Engineer: The target is a GIY-YIG domain-containing protein, with this sequence: MQAVVYIMASAPYGTLYVGVTAHLKQRVWQHKNRVDQGCFTARYKIFNLVYFETCESMSSAIRREKLLKRWRRSWKVDLIERTNRDWRDLYASI

The starting binder is an antibody Fv, numbered sequentially along each chain: VH: QVQLVQSGAEVKKPGASVKVSCKASGYTFTSYEMNWVRQAPGQGLEWMGEIDPDDGDTYYDEKFQGRVTMTRDTSISTAYMELSRLRSDDTAVYYCARSAIDSPGTMDYWGQGTTVTVSS VL: DIQMTQSPSFLSASVGDRVTITCRASQSIQFVLAWYQQKPEKAPKRLIYKGDKLYSGVPSRFSGSGSGTEFTLTISSLQPEDFATYYCQQLFAWPFTFGQGTKLEIK

Computed backbone of the complex, before any changes:
């Protein structure tokens, strides 16, 4: 049970979605398979996992998620590109 | 040309409140988050919180939650920090500092500081 | 909260010396770290952002390195105007905590 903050993208430099979960692989699978067709990622076709980080607790992950949602787009792009320069979908490696 | 000018020194009694102002000039006030940082005599820097001056949204360090209120008036490009129920250990220099736009949150310009002294 | 621990807390060195100040985070902050210089009776000044990038106008004798949990600030040839207190700050997660500071005195 690991608290994780993650970023999904529709394409390199595309639409970004920030989320938090205790079950990263299952949660990304749900996004990719449109389990909730009314959610933001399904509506805007945001299915590539491009960044994630682990947190010590769910409460710290929620705070981190709120901060990332306020970050300017360019700051989120910098964060992604430091560890994932090519914007690869990281789903296969988690 | 970026300048942050803070209000003058304050002397307060325990239990009172203080409101410090920070007038910004030389940039688009609503485009940069504003931070408040304090420094007790002989001590280090302590981050208190920040405000997004565009929509007024705030985040406070939990140790100040319930006692601090950060506001702004966009018509005069001024940020405010109010600290209530003052104690002697709130004696410090209080700074406003602007977040840089091109790097995550780094404070690129600082006000001159406002000394708040809390004594009985 | 992410704790930032600087070492040393106090440093005495001579003009021309190379000095190194370290900053350790209680958890990974990736690259999201800034360094500030504060002279007596003055507001802090920005030196470095993103762990290793110098702000415009900062002398090239200053450099930063590190990522994750451990970061360093180096002054390659100490000048008289460099006596000050130096602070690191993580900007990775709220609250944006500072290190306790390193006071640098010139012998």
């Amino acid at each position: 049970m690991q608290a994780v903050v993650y970023i999904m993208a529709s394409a390199p430099y595309g639409t970004l979605y920030v989320g938090v979960t205790a079950h990263l692989k299952q949660r990304v699978w749900q996004h990719k398979n449109r389990v909730d067709q009314g959610c933001f990622t399904a509506r805007y076709k945001i299915f590539n996992l491009v960044y994630f980080e682990t947190c010590e607790s769910m409460s710290s992950a929620i705070r981190r998620e709120k901060l990332l949602k306020r970050w300017r787009r360019s700051w989120k792009v910098d964060l992604i590109e430091r560890t994932n320069r090519d914007w690869r979908d990281l789903y296969a490696s988690i | 040309q970026v300048q942050l000018v803070q209000s003058g020194a304050e002397v307060k009694k325990p239990g009172a409140s203080v409101k410090v102002s920070c007038k910004a000039s030389g940039y688009t006030f609503t485009s940069y988050e504003m931070n408040w940082v304090r420094q007790a005599p002989g001590q280090g820097l302590e981050w208190m919180g920040e405000i997004d001056p565009d929509d007024g949204d705030t985040y406070y360090d939990e140790k100040f939650q319930g006692r601090v209120t950060m506001t702004r008036d966009t018509s005069i490009s001024t940020a405010y920090m109010e600290l209530s129920r003052l104690r002697s250990d709130d004696t410090a220099v209080y700074y406003c500092a602007r977040s840089a736009i091109d790097s995550p949150g780094t404070m690129d310009y600082w006000g001159q500081g406002t000394t708040v002294t809390v004594s009985s | 909260d992410i704790q930032m621990t600087q070492s040393p807390s106090f440093l005495s060195a001579s003009v021309g010396d190379r000095v190194t100040i370290t900053c350790r985070a209680s958890q990974s902050i990736q690259f999201v770290l800034a360094w500030y210089q504060q002279k007596p009776e003055k507001a802090p000044k920005r030196l470095i952002y993103k762990g290793d990038k110098l702000y415009s106008g900062v002398p090239s004798r200053f450099s930063g390195s590190g990522s994750g949990t451990e970061f360093t600030l180096t002054i390659s040839s100490l000048q008289p105007e460099d006596f000050a207190t130096y602070y690191c700050q993580q900007l990775f997660a709220w609250p944006f905590t500072f290190g306790q500071g390193t006071k640098l005195e010139i012998k």

Analyst: Every structure and effect described here comes from computational prediction rather than measurement.

Engineer: Using H: and L: for the binder's heavy and light chains, and no prefix for the target, the first mutant has H:Ile101 to Glu and L:Phe31 to Tyr. The isoleucine, in CDR-H3, rests against Arg72 and makes a backbone hydrogen bond to Trp75. The phenylalanine, in CDR-L1, lies against Asp78, Leu79 and Arg82. With only these differences, would predicted binding remain the same?

Analyst: No, it is predicted to increase, and this mutant becomes the parent for further replacements. H:Glu101 keeps the isoleucine's contacts. L:Tyr31 lies against Leu79 and Arg82 and adds a hydrogen bond to the Leu79 backbone. Its hydroxyl may help, as may a negative charge near Arg72, but this pair cannot separate them.

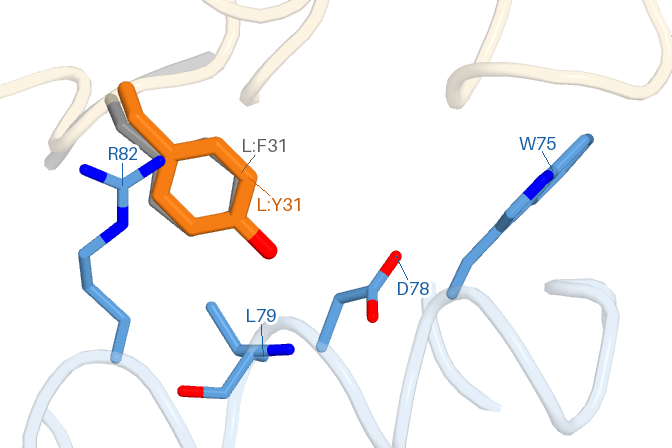
L:Phe31 to Tyr, with the old side chain gray, the new one orange, and target residues Trp75, Asp78, Leu79 and Arg82 blue. Dashes in these pictures mark polar contacts in a single prediction; the text follows the consensus of the predictions, so the two can differ.

Engineer: L:Trp94 in CDR-L3 covers Lys66, Leu67 and Arg70. Is L:Trp94 to Tyr tolerated without loss of modelled affinity?

Analyst: No, modelled affinity is lost, so the parent stays. Tyrosine retains only Leu67. The smaller ring probably cannot span the long lysine and arginine side chains on this helix.

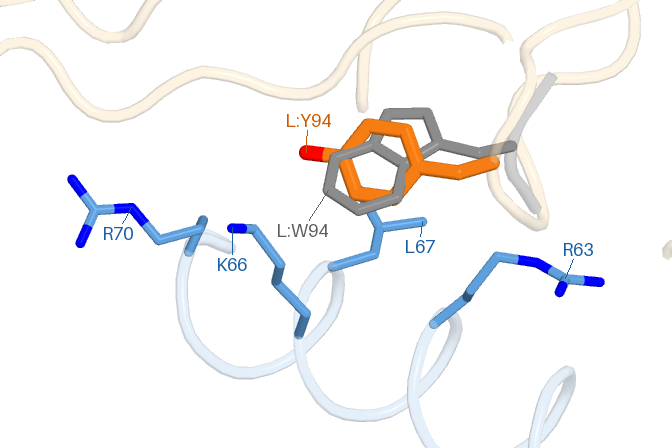
L:Trp94 to Tyr beside target Arg63, Lys66, Leu67 and Arg70.

Engineer: L:Ala93, in the same loop, only grazes Leu67. How does L:Ala93 to Val affect the computed favourability of binding?

Analyst: It is essentially unaffected in the prediction, and alanine stays. Valine meets Arg63 and Arg64, and L:Trp94 gains a backbone hydrogen bond to Arg63, yet these additions bring no evident benefit.

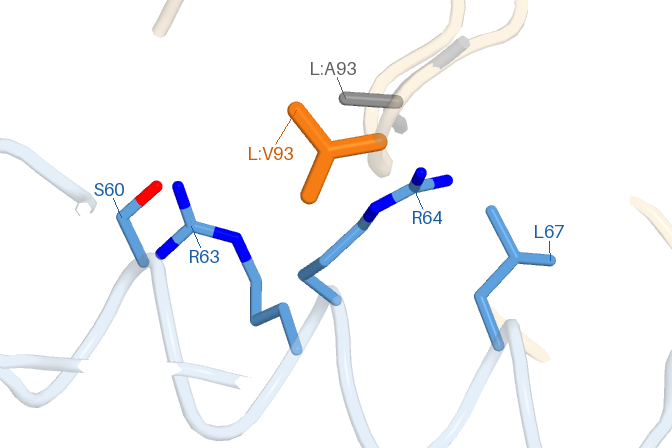
L:Ala93 to Val with target Ser60, Arg63, Arg64 and Leu67.

Engineer: H:Ser31 in CDR-H1 makes a backbone hydrogen bond to Arg72, while L:Lys53 in CDR-L2 has no lasting target contact. Do H:Ser31 to Thr and L:Lys53 to Ser together weaken or strengthen predicted binding?

Analyst: They strengthen it in the model, and both carry forward. Threonine keeps the backbone bond, and serine also stays off the target. L:Lys50 now sits near the similarly charged Arg82, hardly an obvious advantage. The contacts do not explain this gain.

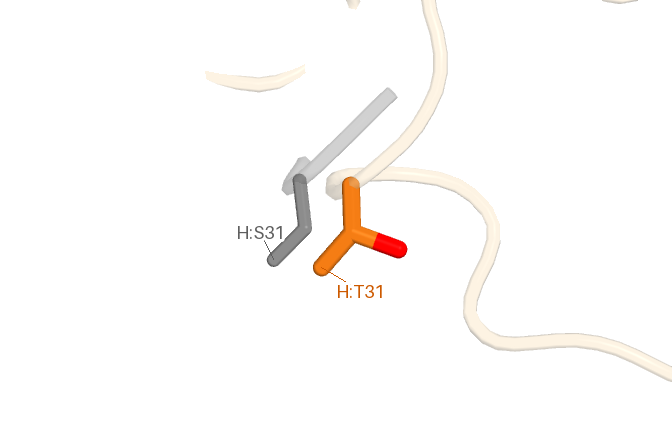
H:Ser31 to Thr, with no target residue close enough to be drawn.

Engineer: L:Val32 in CDR-L1 just brushes Trp71. Is L:Val32 to Leu expected to hold the target more firmly than the parent does?

Analyst: Yes, a firmer hold is predicted, and leucine joins the parent. It settles against Trp71 in a target loop. Its extra length probably turns a glancing touch into useful hydrophobic contact.

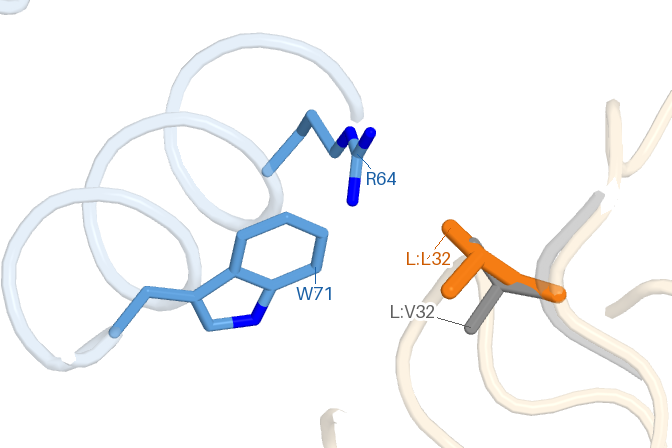
L:Val32 to Leu near target Arg64 and Trp71.

Engineer: H:Glu101 now has only its backbone bond to Trp75, and L:Leu32 rests on Trp71. If H:Glu101 to Thr and L:Leu32 to Phe were the only differences, would predicted binding remain the same?

Analyst: No, it is predicted to decrease, and neither is kept. Threonine retains the bond and contacts Arg72, while phenylalanine reaches Leu79 as well as Trp71. The lost charge or the bulkier ring could be responsible.

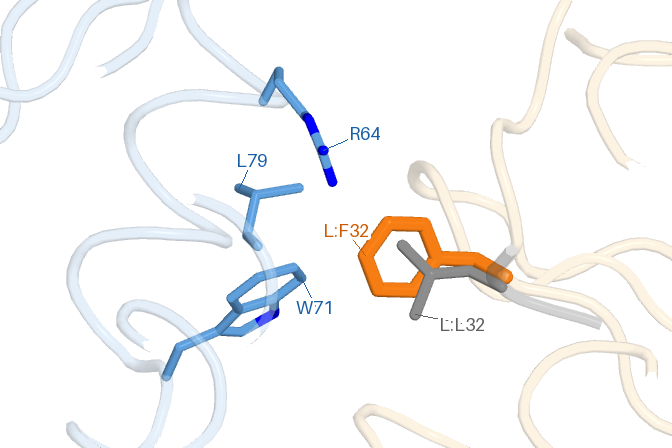
L:Leu32 to Phe with target Arg64, Trp71 and Leu79.

Engineer: In the current parent, L:Trp94 still spans Lys66, Leu67 and Arg70. Is L:Trp94 to Tyr tolerated in this setting?

Analyst: No, predicted affinity is lost, and tryptophan stays. Tyrosine contacts Leu67 and this time hydrogen-bonds to Arg70, which apparently cannot make up for the broad indole surface.

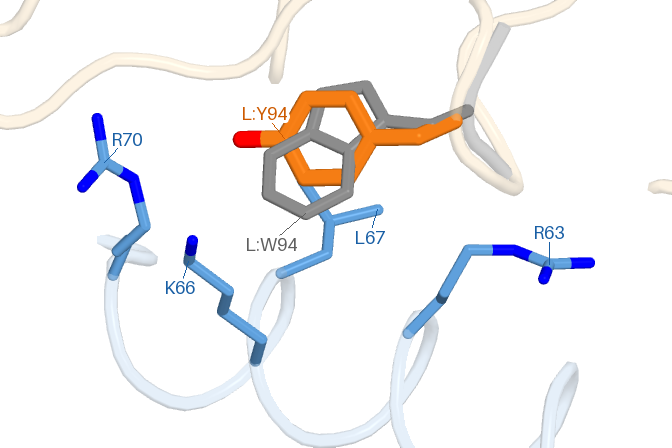
L:Trp94 to Tyr among target Arg63, Lys66, Leu67 and Arg70.

Engineer: Suppose L:Trp94 to Tyr, at that same helix contact, comes with H:Glu101 to Ile, at the backbone bond to Trp75. How is the computed favourability of binding affected?

Analyst: It goes down sharply in the prediction, so the parent stands. Tyrosine again meets Leu67 and bonds to Arg70. Isoleucine keeps the backbone bond and touches Arg72, and H:Glu50 gains a salt bridge to Arg70. The loss exceeds that with tyrosine alone, suggesting that glutamate is preferable at H:101, perhaps because its charge suits this arginine-rich surface.

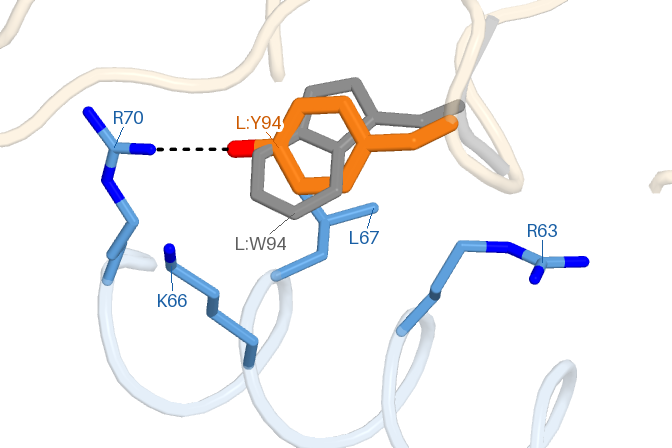
L:Trp94 to Tyr, shown with target Arg63, Lys66, Leu67 and Arg70.

Engineer: H:Glu33 in CDR-H1, salt-bridged to Arg70 in the starting design, now only skims it. L:Tyr31 hydrogen-bonds to Asp78 and the Leu79 backbone and leans on Leu79 and Arg82. Do H:Glu33 to Gly and L:Tyr31 to Leu weaken or strengthen modelled binding?

Analyst: They greatly weaken modelled binding and are dropped. Glycine makes no persistent contact, and leucine keeps only Arg82. Losing the tyrosine's hydrogen bonds is a plausible cause, though glycine also removes a charge and may loosen its loop.

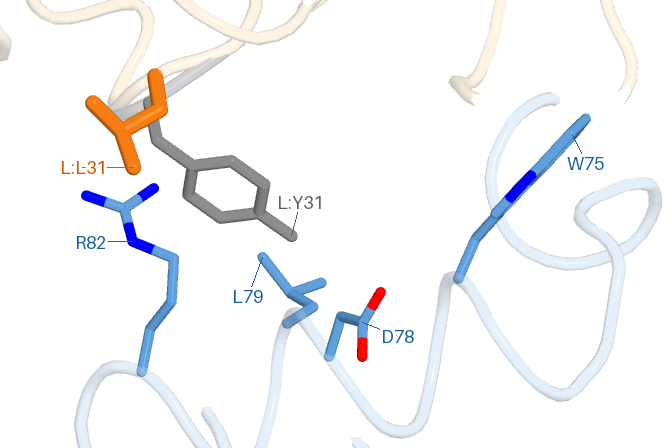
L:Tyr31 to Leu beside target Trp75, Asp78, Leu79 and Arg82.

Engineer: L:Phe92 in CDR-L3 lies against Glu53 and Arg64, with a backbone hydrogen bond to Arg64, while L:Trp94 covers Lys66, Leu67 and Arg70. Would L:Phe92 to Tyr with L:Trp94 to Tyr give a firmer predicted hold?

Analyst: No, the predicted hold is less firm, and the parent remains. L:Tyr92 keeps the old contacts and adds a hydrogen bond to Glu53, while L:Tyr94 retains only Leu67. The replacement at L:94 is unfavourable alone, so the one at L:92 may be harmless, but it provides no rescue.

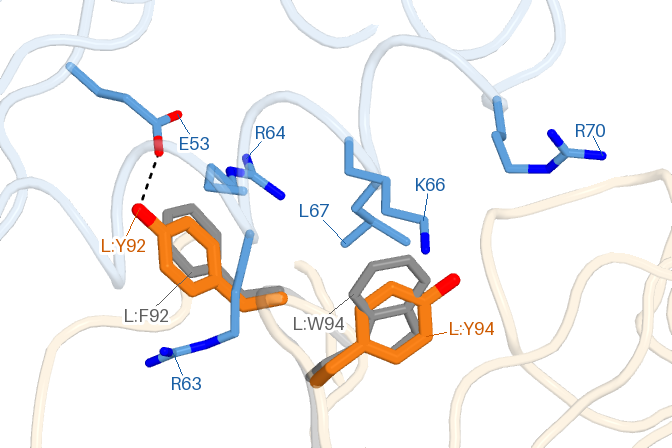
L:Phe92 to Tyr and L:Trp94 to Tyr with target Glu53, Arg63, Arg64, Lys66, Leu67 and Arg70.

Engineer: H:Pro104 in CDR-H3 nestles against Trp71 and Trp75. If H:Pro104 to Leu were the only difference, would computed binding remain the same?

Analyst: No, computed binding would decrease steeply, so proline stays. Leucine touches the same tryptophans, so the partners alone do not explain it. Proline's compact, rigid ring may shape the loop or fit the aromatic faces better.

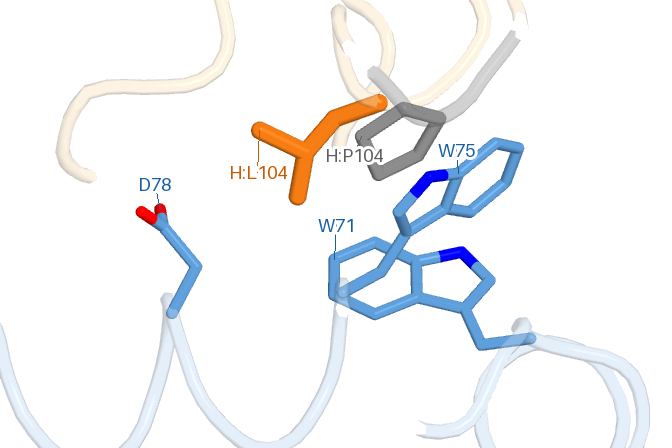
H:Pro104 to Leu near target Trp71, Trp75 and Asp78.

Engineer: H:Tyr32 in CDR-H1 scarcely reaches Arg72, and H:Tyr59 in CDR-H2 rests against Arg63. Are H:Tyr32 to Ile and H:Tyr59 to Ala tolerated together?

Analyst: No, much predicted affinity is lost, and neither carries forward. Isoleucine still only grazes Arg72 and alanine loses Arg63, although H:Glu101 regains contact with Arg72. The missing ring against Arg63 may matter, or H:Tyr32 may support the surrounding loops.

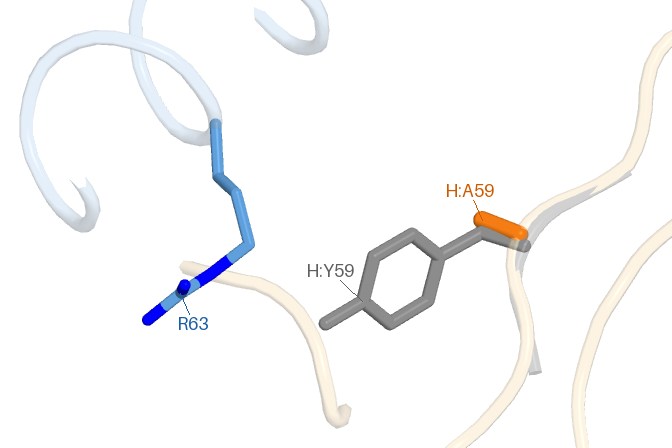
H:Tyr59 to Ala beside target Arg63.

Engineer: H:Pro104 sits against Trp71 and Trp75, and L:Phe92 against Glu53 and Arg64. How do H:Pro104 to Met and L:Phe92 to Gln affect the modelled favourability of binding?

Analyst: It goes down in the model, and both are discarded. Methionine keeps the tryptophans and adds Asp78. Glutamine keeps the Arg64 contacts and adds hydrogen bonds to Glu53 and Arg64, but no longer lies against Glu53. Losing proline's rigidity or phenylalanine's flat face may outweigh the additions.

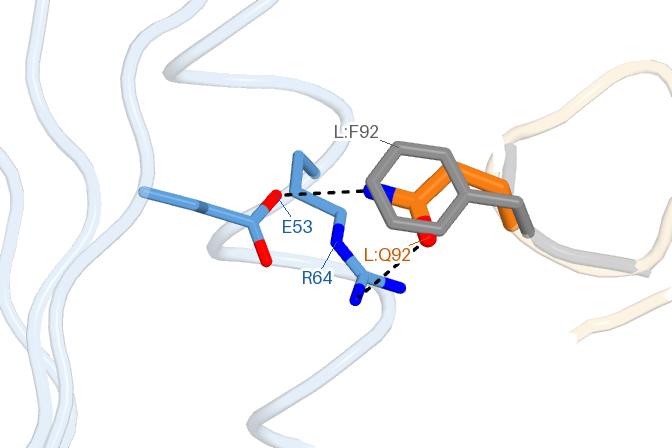
L:Phe92 to Gln with target Glu53 and Arg64.

Engineer: Take H:Tyr59 to Asp, at the Arg63 contact, with H:Ser103 to Ile in CDR-H3, where serine lightly touches Trp75. Does the pair weaken or strengthen predicted binding?

Analyst: It greatly weakens predicted binding, leaving the parent unchanged. Aspartate forms a salt bridge with Arg63, isoleucine only brushes Trp75, and H:Glu101 again meets Arg72. The salt bridge may be worth less than an aromatic face against arginine, though isoleucine could instead disturb CDR-H3.

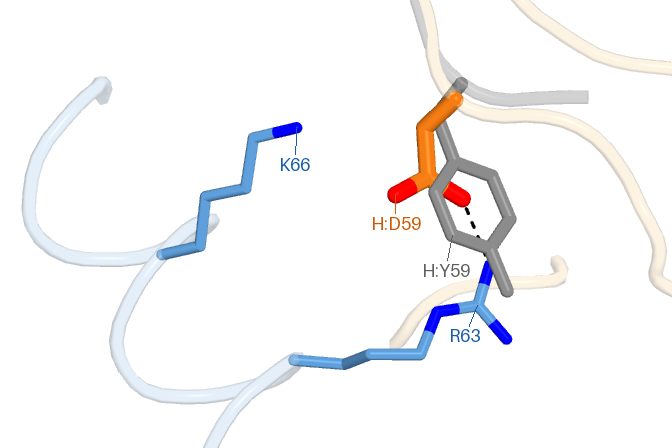
H:Tyr59 to Asp near target Arg63 and Lys66.

Engineer: L:Gln30 in CDR-L1 hydrogen-bonds to Tyr51, and L:Phe92 rests on Glu53 and Arg64. Are L:Gln30 to Ile and L:Phe92 to Asn expected to leave the target bound more firmly?

Analyst: No, a looser hold is expected, so neither is kept. Isoleucine loses the hydrogen bond and only skims Tyr51, Glu53, Arg64 and Leu79. Asparagine keeps the backbone bond to Arg64 and adds another hydrogen bond there, but gives up the ring's packing. Either loss could matter.

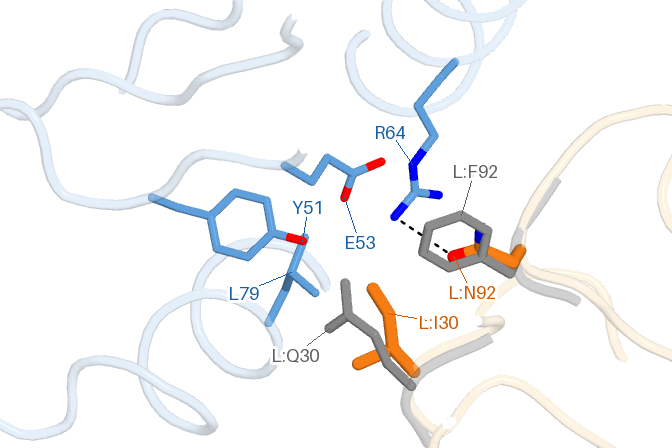
L:Phe92 to Asn and L:Gln30 to Ile with target Tyr51, Glu53, Arg64 and Leu79.

Engineer: Which design is best overall?

Analyst: The current parent, carrying H:Ser31 to Thr, H:Ile101 to Glu, L:Phe31 to Tyr, L:Val32 to Leu and L:Lys53 to Ser. It is predicted to bind far better than the starting design, with a confidently modelled interface. Its sequence is: VH: QVQLVQSGAEVKKPGASVKVSCKASGYTFTTYEMNWVRQAPGQGLEWMGEIDPDDGDTYYDEKFQGRVTMTRDTSISTAYMELSRLRSDDTAVYYCARSAEDSPGTMDYWGQGTTVTVSS VL: DIQMTQSPSFLSASVGDRVTITCRASQSIQYLLAWYQQKPEKAPKRLIYKGDSLYSGVPSRFSGSGSGTEFTLTISSLQPEDFATYYCQQLFAWPFTFGQGTKLEIK

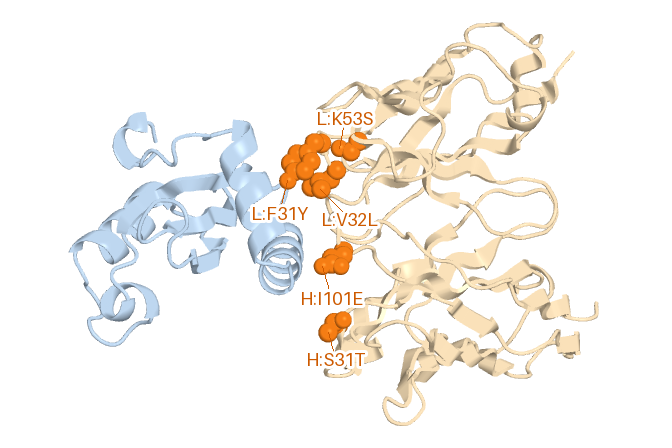
The final complex, with the target pale blue, the binder pale orange, and side chains that differ from the start as orange spheres.

Engineer: What does this target want from a binder?

Analyst: The predictions favour a broad tryptophan at L:94 across Lys66, Leu67 and Arg70, a compact proline at H:104 against Trp71 and Trp75, and leucine at L:32 on Trp71. Paired replacements suggest, less certainly, a hydrogen-bonding tyrosine at L:31, aromatic rings at H:59 and L:92 against Arg63 and Arg64, and glutamine at L:30 for Tyr51. Negative charge appears useful at H:101, and in the final model H:Asp52 and H:Asp57 form salt bridges with Arg70, the latter also with Lys66.

The predictions argue against shrinking L:Trp94 or putting a longer, flexible side chain at H:104. Trading interface rings for small or polar groups also looks risky, since those mutants lose predicted affinity even when they gain hydrogen bonds or a salt bridge.